The target was antibiotic biosynthesis monooxygenase: MIDRIWHGWTTRENADEYERLLREEILPSFADADNDGYRGARILRREADADEVEFVTILRFDSVESVKRFAGEEYRDAHVPDAAREVLKRYDDRARHYEVREEREY

The starting nanobody, numbered sequentially along its chain, was: QLQLVESGGGLVQAGGSMRLSCAASGTISPFVMGWHRQAPGKQRELVAKIFADHPRYDDSVKGRFTISRDNTKNTVYLQMNSLKVEDTAVYYCAAWPVFRPEPDYWGQGTQVTVSS

Here is the predicted structure of the unmutated complex.
């Protein structure tokens, strides 16, 4: 299991629209596309400083090969959709990939 | 596998209008849909793309071309107005998931010829 983690920041004014874009447009497109080995998503939101809201996107995949099917051969590079770029203040140019070693639910 | 079939190309006089259609074999709502063109001796270039209700255009066609989609019909359109001889090309329909940098699926193309 691989977690793909990516960070983006909005202004407070743009935060709700970016969250809507993720929930209603971007994440659904991942579920409907041919993304064999894509397992799920978690979106995290945090008030950062006076005019920043941080979003963390955590996507789960079976393997690096599944990540490549999702993002292409240069999978560490983040491709930011135009609509997201219009509401993001700043964002990481690369996504980080972590091997999931343990997960527990109580 | 998504299959794409273009139609609507042909011969048109400069200053005229033409509408291209692209029929897909399945659901298009999750994809970025795009139109590319290839003029003789040139590389294929993006003309317009649309994700959900967010269209984007190459500067050479902005204000003259309009991309739209009808997800209930799995069809994408390119309305081309104020056509110029320089718009002469084969036009290709394309589709890709929003996080991919480039198209995964291509149509066979439709010829557009603009005469002076």
């Amino acid at each position: 299991m691989i977690d793909r983690i990516w960070h983006g920041w909005t202004t407070r004014e743009n935060a709700d629209e970016y969250e809507r874009l993720l929930r209603e447009e971007i994440l659904p497109s991942f579920a409907d596309a041919d993304n064999d080995g894509y397992r799920g998503a978690r979106i995290l939101r945090r008030e950062a400083d006076a005019d920043e809201v941080e979003f963390v996107t955590i996507l789960r995949f079976d393997s690096v090969e599944s990540v490549k099917r999702f993002a292409g051969e240069e999978y560490r590079d983040a491709h930011v959709p135009d609509a997201a770029r219009e509401v993001l203040k700043r964002y990481d140019d690369r996504a980080r990939h972590y091997e999931v070693r343990e997960e527990r639910e109580y | 596998q998504l299959q794409l079939v273009e139609s609507g190309g042909g011969l048109v006089q400069a200053g005229g209008s033409m509408r291209l259609s692209c029929a897909a074999s399945g659901t298009i709502s999750p994809f970025v849909m795009g139109w590319h063109r290839q003029a003789p001796g040139k590389q294929r270039e993006l003309v317009a793309k649309i994700f959900a209700d967010h269209p984007r255009y190459d500067d050479s066609v902005k204000g003259r071309f309009t991309i739209s989609r009808d997800n209930t019909k799995n069809t994408v359109y390119l309305q081309m107005n104020s056509l110029k001889v320089e718009d002469t090309a084969v036009y290709y329909c394309a589709a890709w998931p929003v996080f991919r940098p480039e198209p995964d699926y291509w149509g066979q193309g439709t010829q557009v010829t603009v005469s002076s």

Every structure and change in binding described here was predicted by computer, and none was measured.

## Variant 1: F51Q

With F51Q, in CDR2, the nanobody was predicted to bind far worse than the starting design. Its Phe51 had rested against Glu25, Ile26 and Ser29 on a target helix, and with glutamine there, no reliable binding pose emerged. The aromatic ring probably supplied a broad packing surface that a flexible, polar amide could not replace.

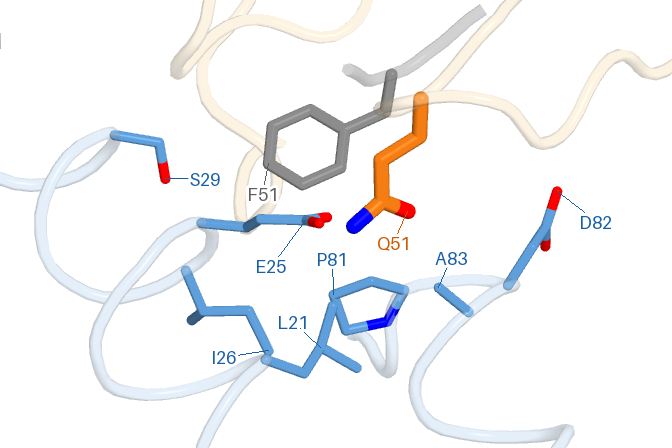
F51Q is shown near target Glu25, Ile26 and Ser29, with the old side chain in gray, the new one in orange and the target's residues in blue. Here and below, any dashes link polar atoms that lie close in one sampled model; the description keeps to bonds found in a majority of the models.

## Variant 2: V98S

V98S, in CDR3, left predicted binding about the same. Valine had packed against target Pro81, whereas serine hydrogen-bonded to target Ser29. Nearby, binder Phe99 gained contact with target Ala33 and Asn35, while binder Arg100 lost target Ala71. These exchanges seemed to balance, and the starting design remained the current lead.

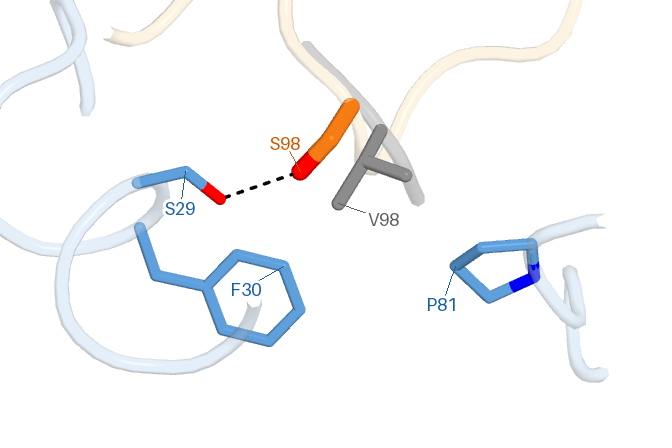
V98S is shown with target Ser29, Phe30 and Pro81.

## Variant 3: R56N

The CDR2 mutation R56N was predicted to bind about as well as the current lead. Arginine had formed salt bridges with target Asp82 and Glu86, while the shorter, neutral asparagine only grazed Asp82. Those charge pairs apparently added little, as often happens when water competes for them. The mutation was not kept.

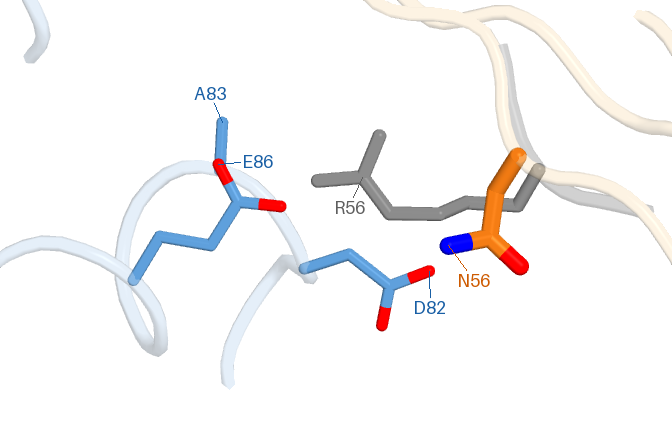
R56N appears beside target Asp82, Ala83 and Glu86.

## Variant 4: P30K/F51Y/F99W

P30K/F51Y/F99W changed all three CDRs and was predicted to bind far worse. Binder Pro30 had lain against target Ser29 and Asp32, binder Phe51 against the same helix, and binder Phe99 among the target's hydrophobic Ile26, Phe30, Phe70 and Pro81. The variant could not be placed with confidence. Larger side chains may have crowded these sites, but no single mutation could be blamed.

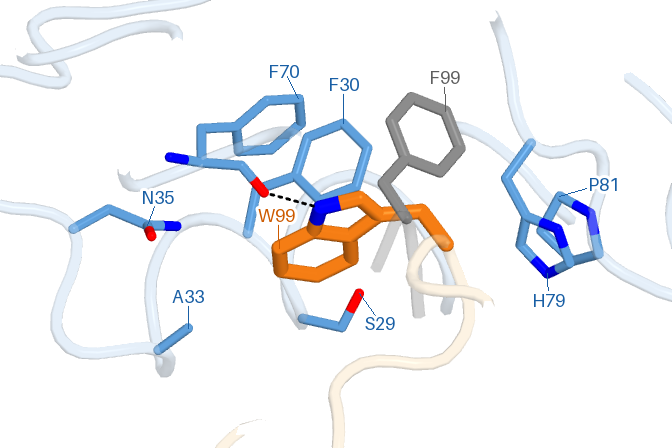
F99W is shown with target Phe30, Phe70, His79 and Pro81.

## Variant 5: A52S/R56Y/F99L

A52S/R56Y/F99L was predicted to bind better and became the current lead. In CDR2, Ser52 kept alanine's packing against target Glu25 and added a hydrogen bond to it, while Tyr56 gave up arginine's salt bridges and only brushed target Asp82. In CDR3, Leu99 retained target Phe30 and Phe70 but no longer reached Ile26 or Pro81. A hydroxyl beside an acidic side chain, or less bulk at position 99, could have helped, although this variant did not separate the effects.

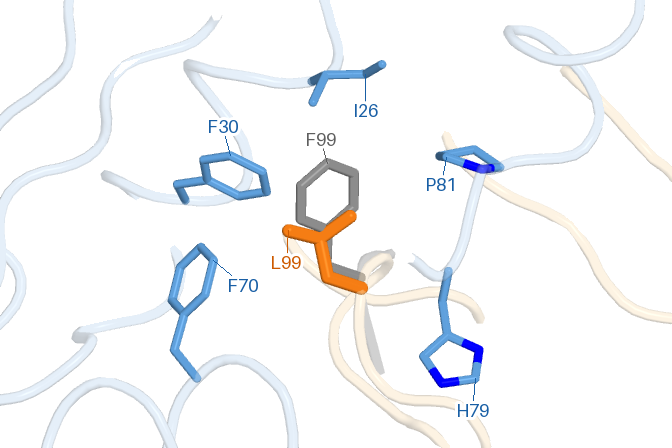
F99L is drawn among target Ile26, Phe30, Phe70 and Pro81.

## Variant 6: F51M/L99A/R100Y

Predicted binding was far worse with F51M/L99A/R100Y. Binder Met51 touched target Pro81 instead of the helix around Ile26, and binder Ala99 kept target Phe70 but lost Phe30. Binder Tyr100 preserved arginine's hydrogen bond to the backbone of target Arg69. Binder Pro30 and Val98 also shed contacts, so thinner packing was a plausible cause, though each mutation's share was unclear.

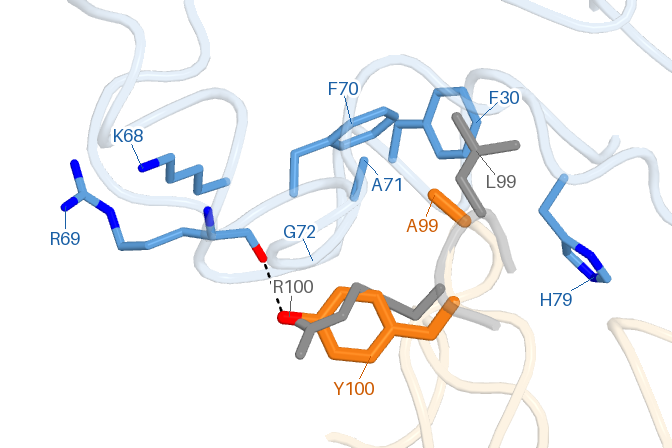
R100Y and L99A are shown with target Phe30 and the stretch from Lys68 to Gly72.

## Variant 7: P30L/H54Y/P101Q

The P30L/H54Y/P101Q variant was predicted to bind far worse than the current lead. Binder Pro30 had contacted target Ser29, Asp32 and Ala33, and binder Pro101 had leaned on target His79. Binder His54 had hydrogen-bonded to target Glu25 and packed against Ala83. No dependable pose remained. Replacing the prolines may have loosened CDR1 and CDR3, or tyrosine may have been too long for histidine's site.

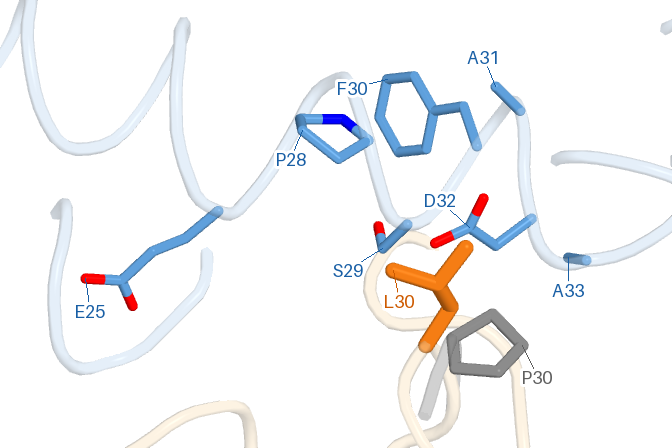
P30L is shown near target Ser29, Asp32 and Ala33, with the variant laid onto the current lead's pose.

## Variant 8: S29I/P30G/R100K

With S29I/P30G/R100K, the nanobody was predicted to bind much worse. In CDR1, Ile29 packed against target Pro28, and Gly30 traded proline's packing for a backbone hydrogen bond to target Ser29. Binder Lys100 touched target Phe70 but lacked arginine's bond to the Arg69 backbone. The nanobody shifted, and its Lys49 lost a salt bridge with target Asp82. The penalty may have reflected this wider rearrangement.

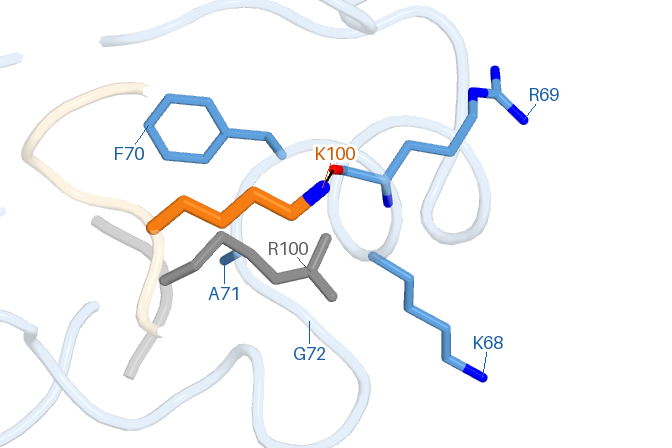
R100K appears alongside target Arg69, Phe70, Ala71 and Gly72.

## Variant 9: P97V

P97V, a single mutation in CDR3, was predicted to bind far worse. Proline had only skimmed target Phe70, valine only skimmed target Ala33, and binder Pro30 lost its contact with that alanine. These small changes did not explain so large a drop. Proline may have supported a loop shape that the branched valine disturbed without offering useful contacts in return.

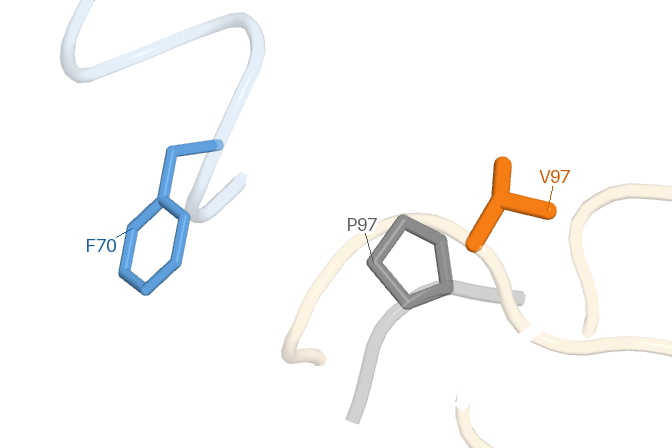
P97V is shown with target Phe70.

## Variant 10: S29H/F51L/V98Y

For S29H/F51L/V98Y, predicted binding was far worse. Binder His29 hydrogen-bonded to target Glu25, and binder Tyr98 extended valine's packing to target Ile26 and His79. However, the pose moved, and binder Leu51 met target Pro81 instead of the helix that phenylalanine had covered. Binder Ser52 lost its bond to target Glu25, and binder Lys49 lost its salt bridge. The new contacts apparently could not make up for disturbing CDR2.

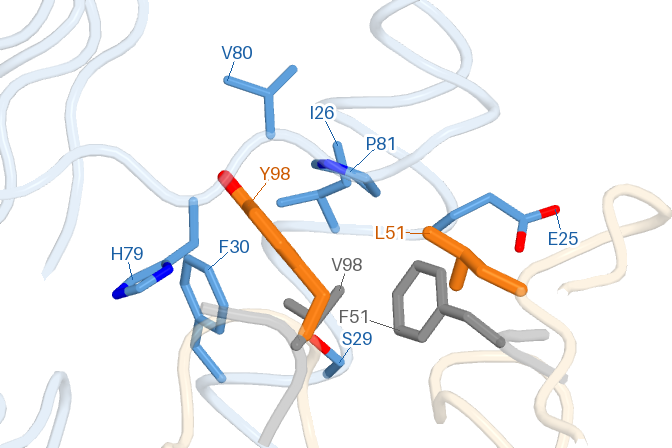
V98Y and F51L are drawn with target Glu25, Ile26, Phe30, His79 and Pro81.

## Variant 11: Y56R

Y56R restored the original arginine and was predicted to bind about the same. Where tyrosine had scarcely reached target Asp82, arginine packed against it and formed a salt bridge with Glu86. This suggested that the gain in variant 5 had come from position 52, position 99 or both. The current lead kept Tyr56.

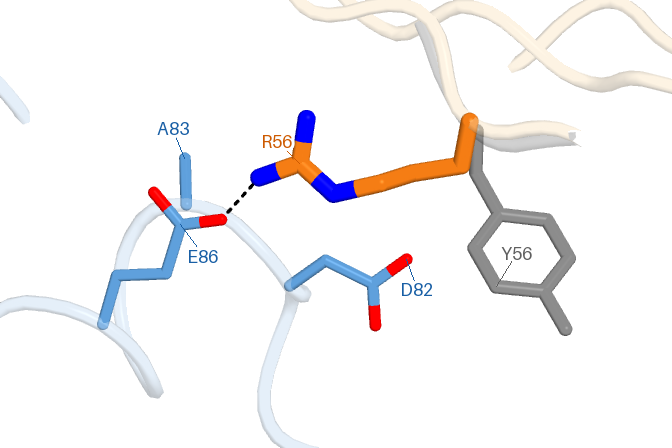
Y56R is shown beside target Asp82, Ala83 and Glu86.

## Variant 12: R100M

R100M made little difference to predicted binding and was not carried forward. Methionine packed against target Arg69 and Gly72 without arginine's hydrogen bond to the target backbone. A long, neutral side chain therefore seemed sufficient at this CDR3 position.

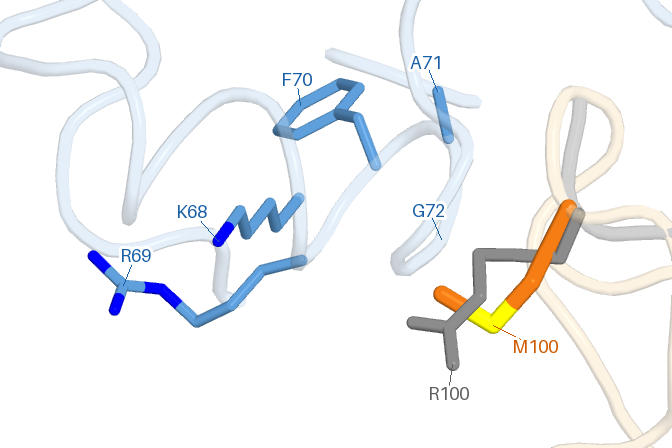
R100M appears with the target stretch from Lys68 to Gly72.

## Variant 13: Y56K

The Y56K variant was predicted to bind on a par with the current lead, which stayed in place. Lysine packed against target Asp82 more fully than tyrosine had, but formed no salt bridge. A positive charge here appeared to bring no advantage despite the acidic surroundings.

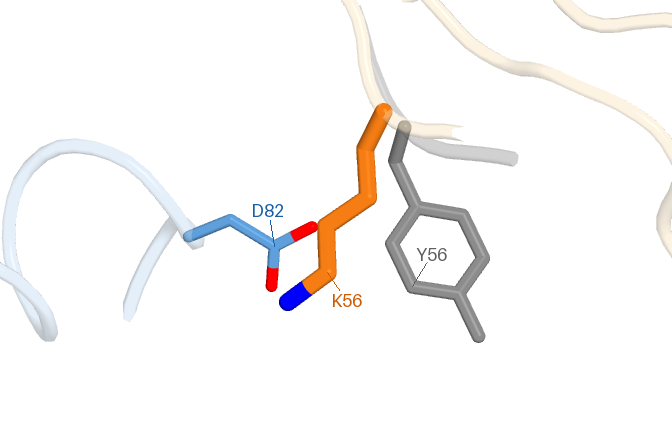
Y56K is drawn next to target Asp82.

## Variant 14: L99S

With L99S, the nanobody was predicted to bind better, and this variant became the current lead. Serine still touched target Phe30 and Phe70, and it added a hydrogen bond to the Phe70 backbone. Binder Pro30, Ser52 and Arg100 each lost some packing, yet the new bond seemed to outweigh that. Even among aromatic side chains, the target's backbone offered a partner for a small polar group.

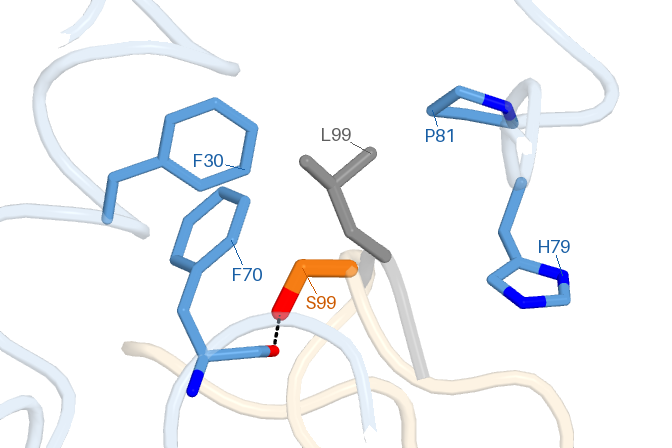
L99S is shown among target Phe30, Phe70, His79 and Pro81.

## Variant 15: Y56R

Y56R, now made alongside Ser99, left predicted binding essentially unchanged. Both tyrosine and arginine packed against target Asp82 in this setting, and arginine added a salt bridge to Glu86. That bridge again appeared to be worth little, and tyrosine stayed.

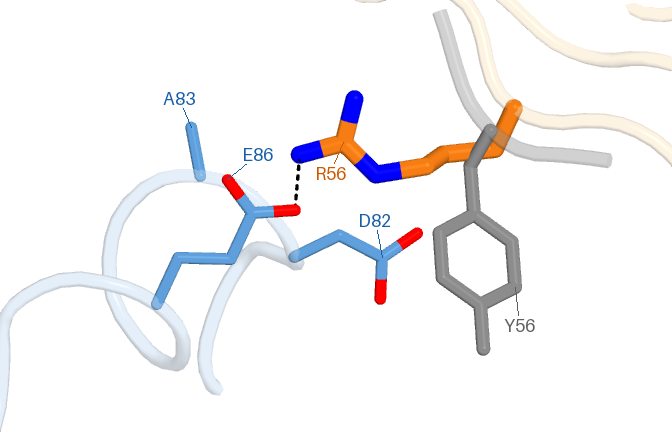
Y56R appears near target Asp82, Ala83 and Glu86.

## Variant 16: P97K

P97K was predicted to bind better and was carried into the current lead. Proline had by now packed against target Ala33. Lysine kept that contact, packed against and hydrogen-bonded to target Asn35, and bonded to the backbones of target Asp34 and Arg69. Its long chain and terminal amine probably let it link these separate stretches of the target, which neither proline nor valine could do.

Binder Pro30 and Arg100 also gained backbone hydrogen bonds to target Ser29 and His79, respectively. Binder Phe31 reached target Ala33, while binder Ser99 lost touch with target Phe30.

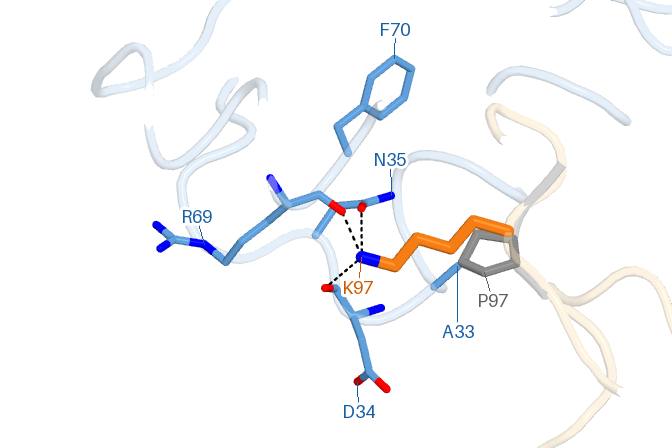
P97K is shown with target Ala33, Asp34, Asn35, Arg69 and Phe70.

## Variant 17: P30A/K97G/R100G

P30A/K97G/R100G was predicted to bind far worse and was not kept. It removed the binder's Pro30 ring from beside target Asp32 and Ala33, along with the side chain that made Lys97's hydrogen bonds. It also removed binder Arg100, which had bonded to the backbones of target Lys68, Arg69 and Phe70. No trustworthy pose emerged. Lost contacts and a floppier CDR3 could both have contributed.

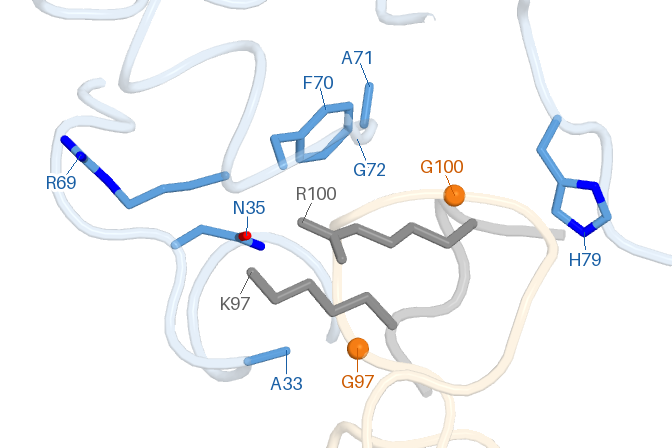
R100G and K97G are shown near target Ala33, Asn35, Arg69 and Phe70, with the variant laid onto the current lead's pose.

## What the predictions favored

The best design was variant 16, which carried A52S/R56Y/P97K/F99S and was predicted to bind far better than the start, with a confidently modelled interface.

Its sequence was: QLQLVESGGGLVQAGGSMRLSCAASGTISPFVMGWHRQAPGKQRELVAKIFSDHPYYDDSVKGRFTISRDNTKNTVYLQMNSLKVEDTAVYYCAAWKVSRPEPDYWGQGTQVTVSS

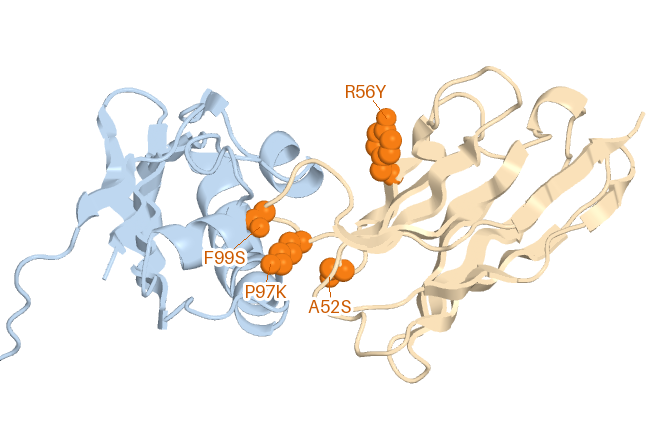
The whole final complex is shown with the target in pale blue, the binder in pale orange and the side chains that differ from the start as orange spheres.

The predictions favored a CDR3 that hydrogen-bonded to the target's backbone. The clearest evidence came from single mutations: a long lysine at binder position 97 reached target Asp34, Asn35 and Arg69, and a small serine at 99 reached Phe70. Binder Arg100 engaged the same region, although methionine had served equally well in an earlier design.

In CDR2, they favored phenylalanine at 51 against the target helix bearing Glu25, Ile26 and Ser29. Binder Ser52 and His54 bonded to target Glu25, binder Lys49 paired with target Asp82, and CDR1's Pro30 packed nearby, though none of these was tested alone. Binder position 56 accepted varied side chains, and 98 tolerated serine in the starting design.

The predictions argued against glutamine at 51 and valine at 97. Every combination that replaced binder Phe51 or Pro30 also fared far worse, so the favored course was to preserve those rings and give CDR3 hydrogen-bonding side chains of a length suited to reaching the target's backbone.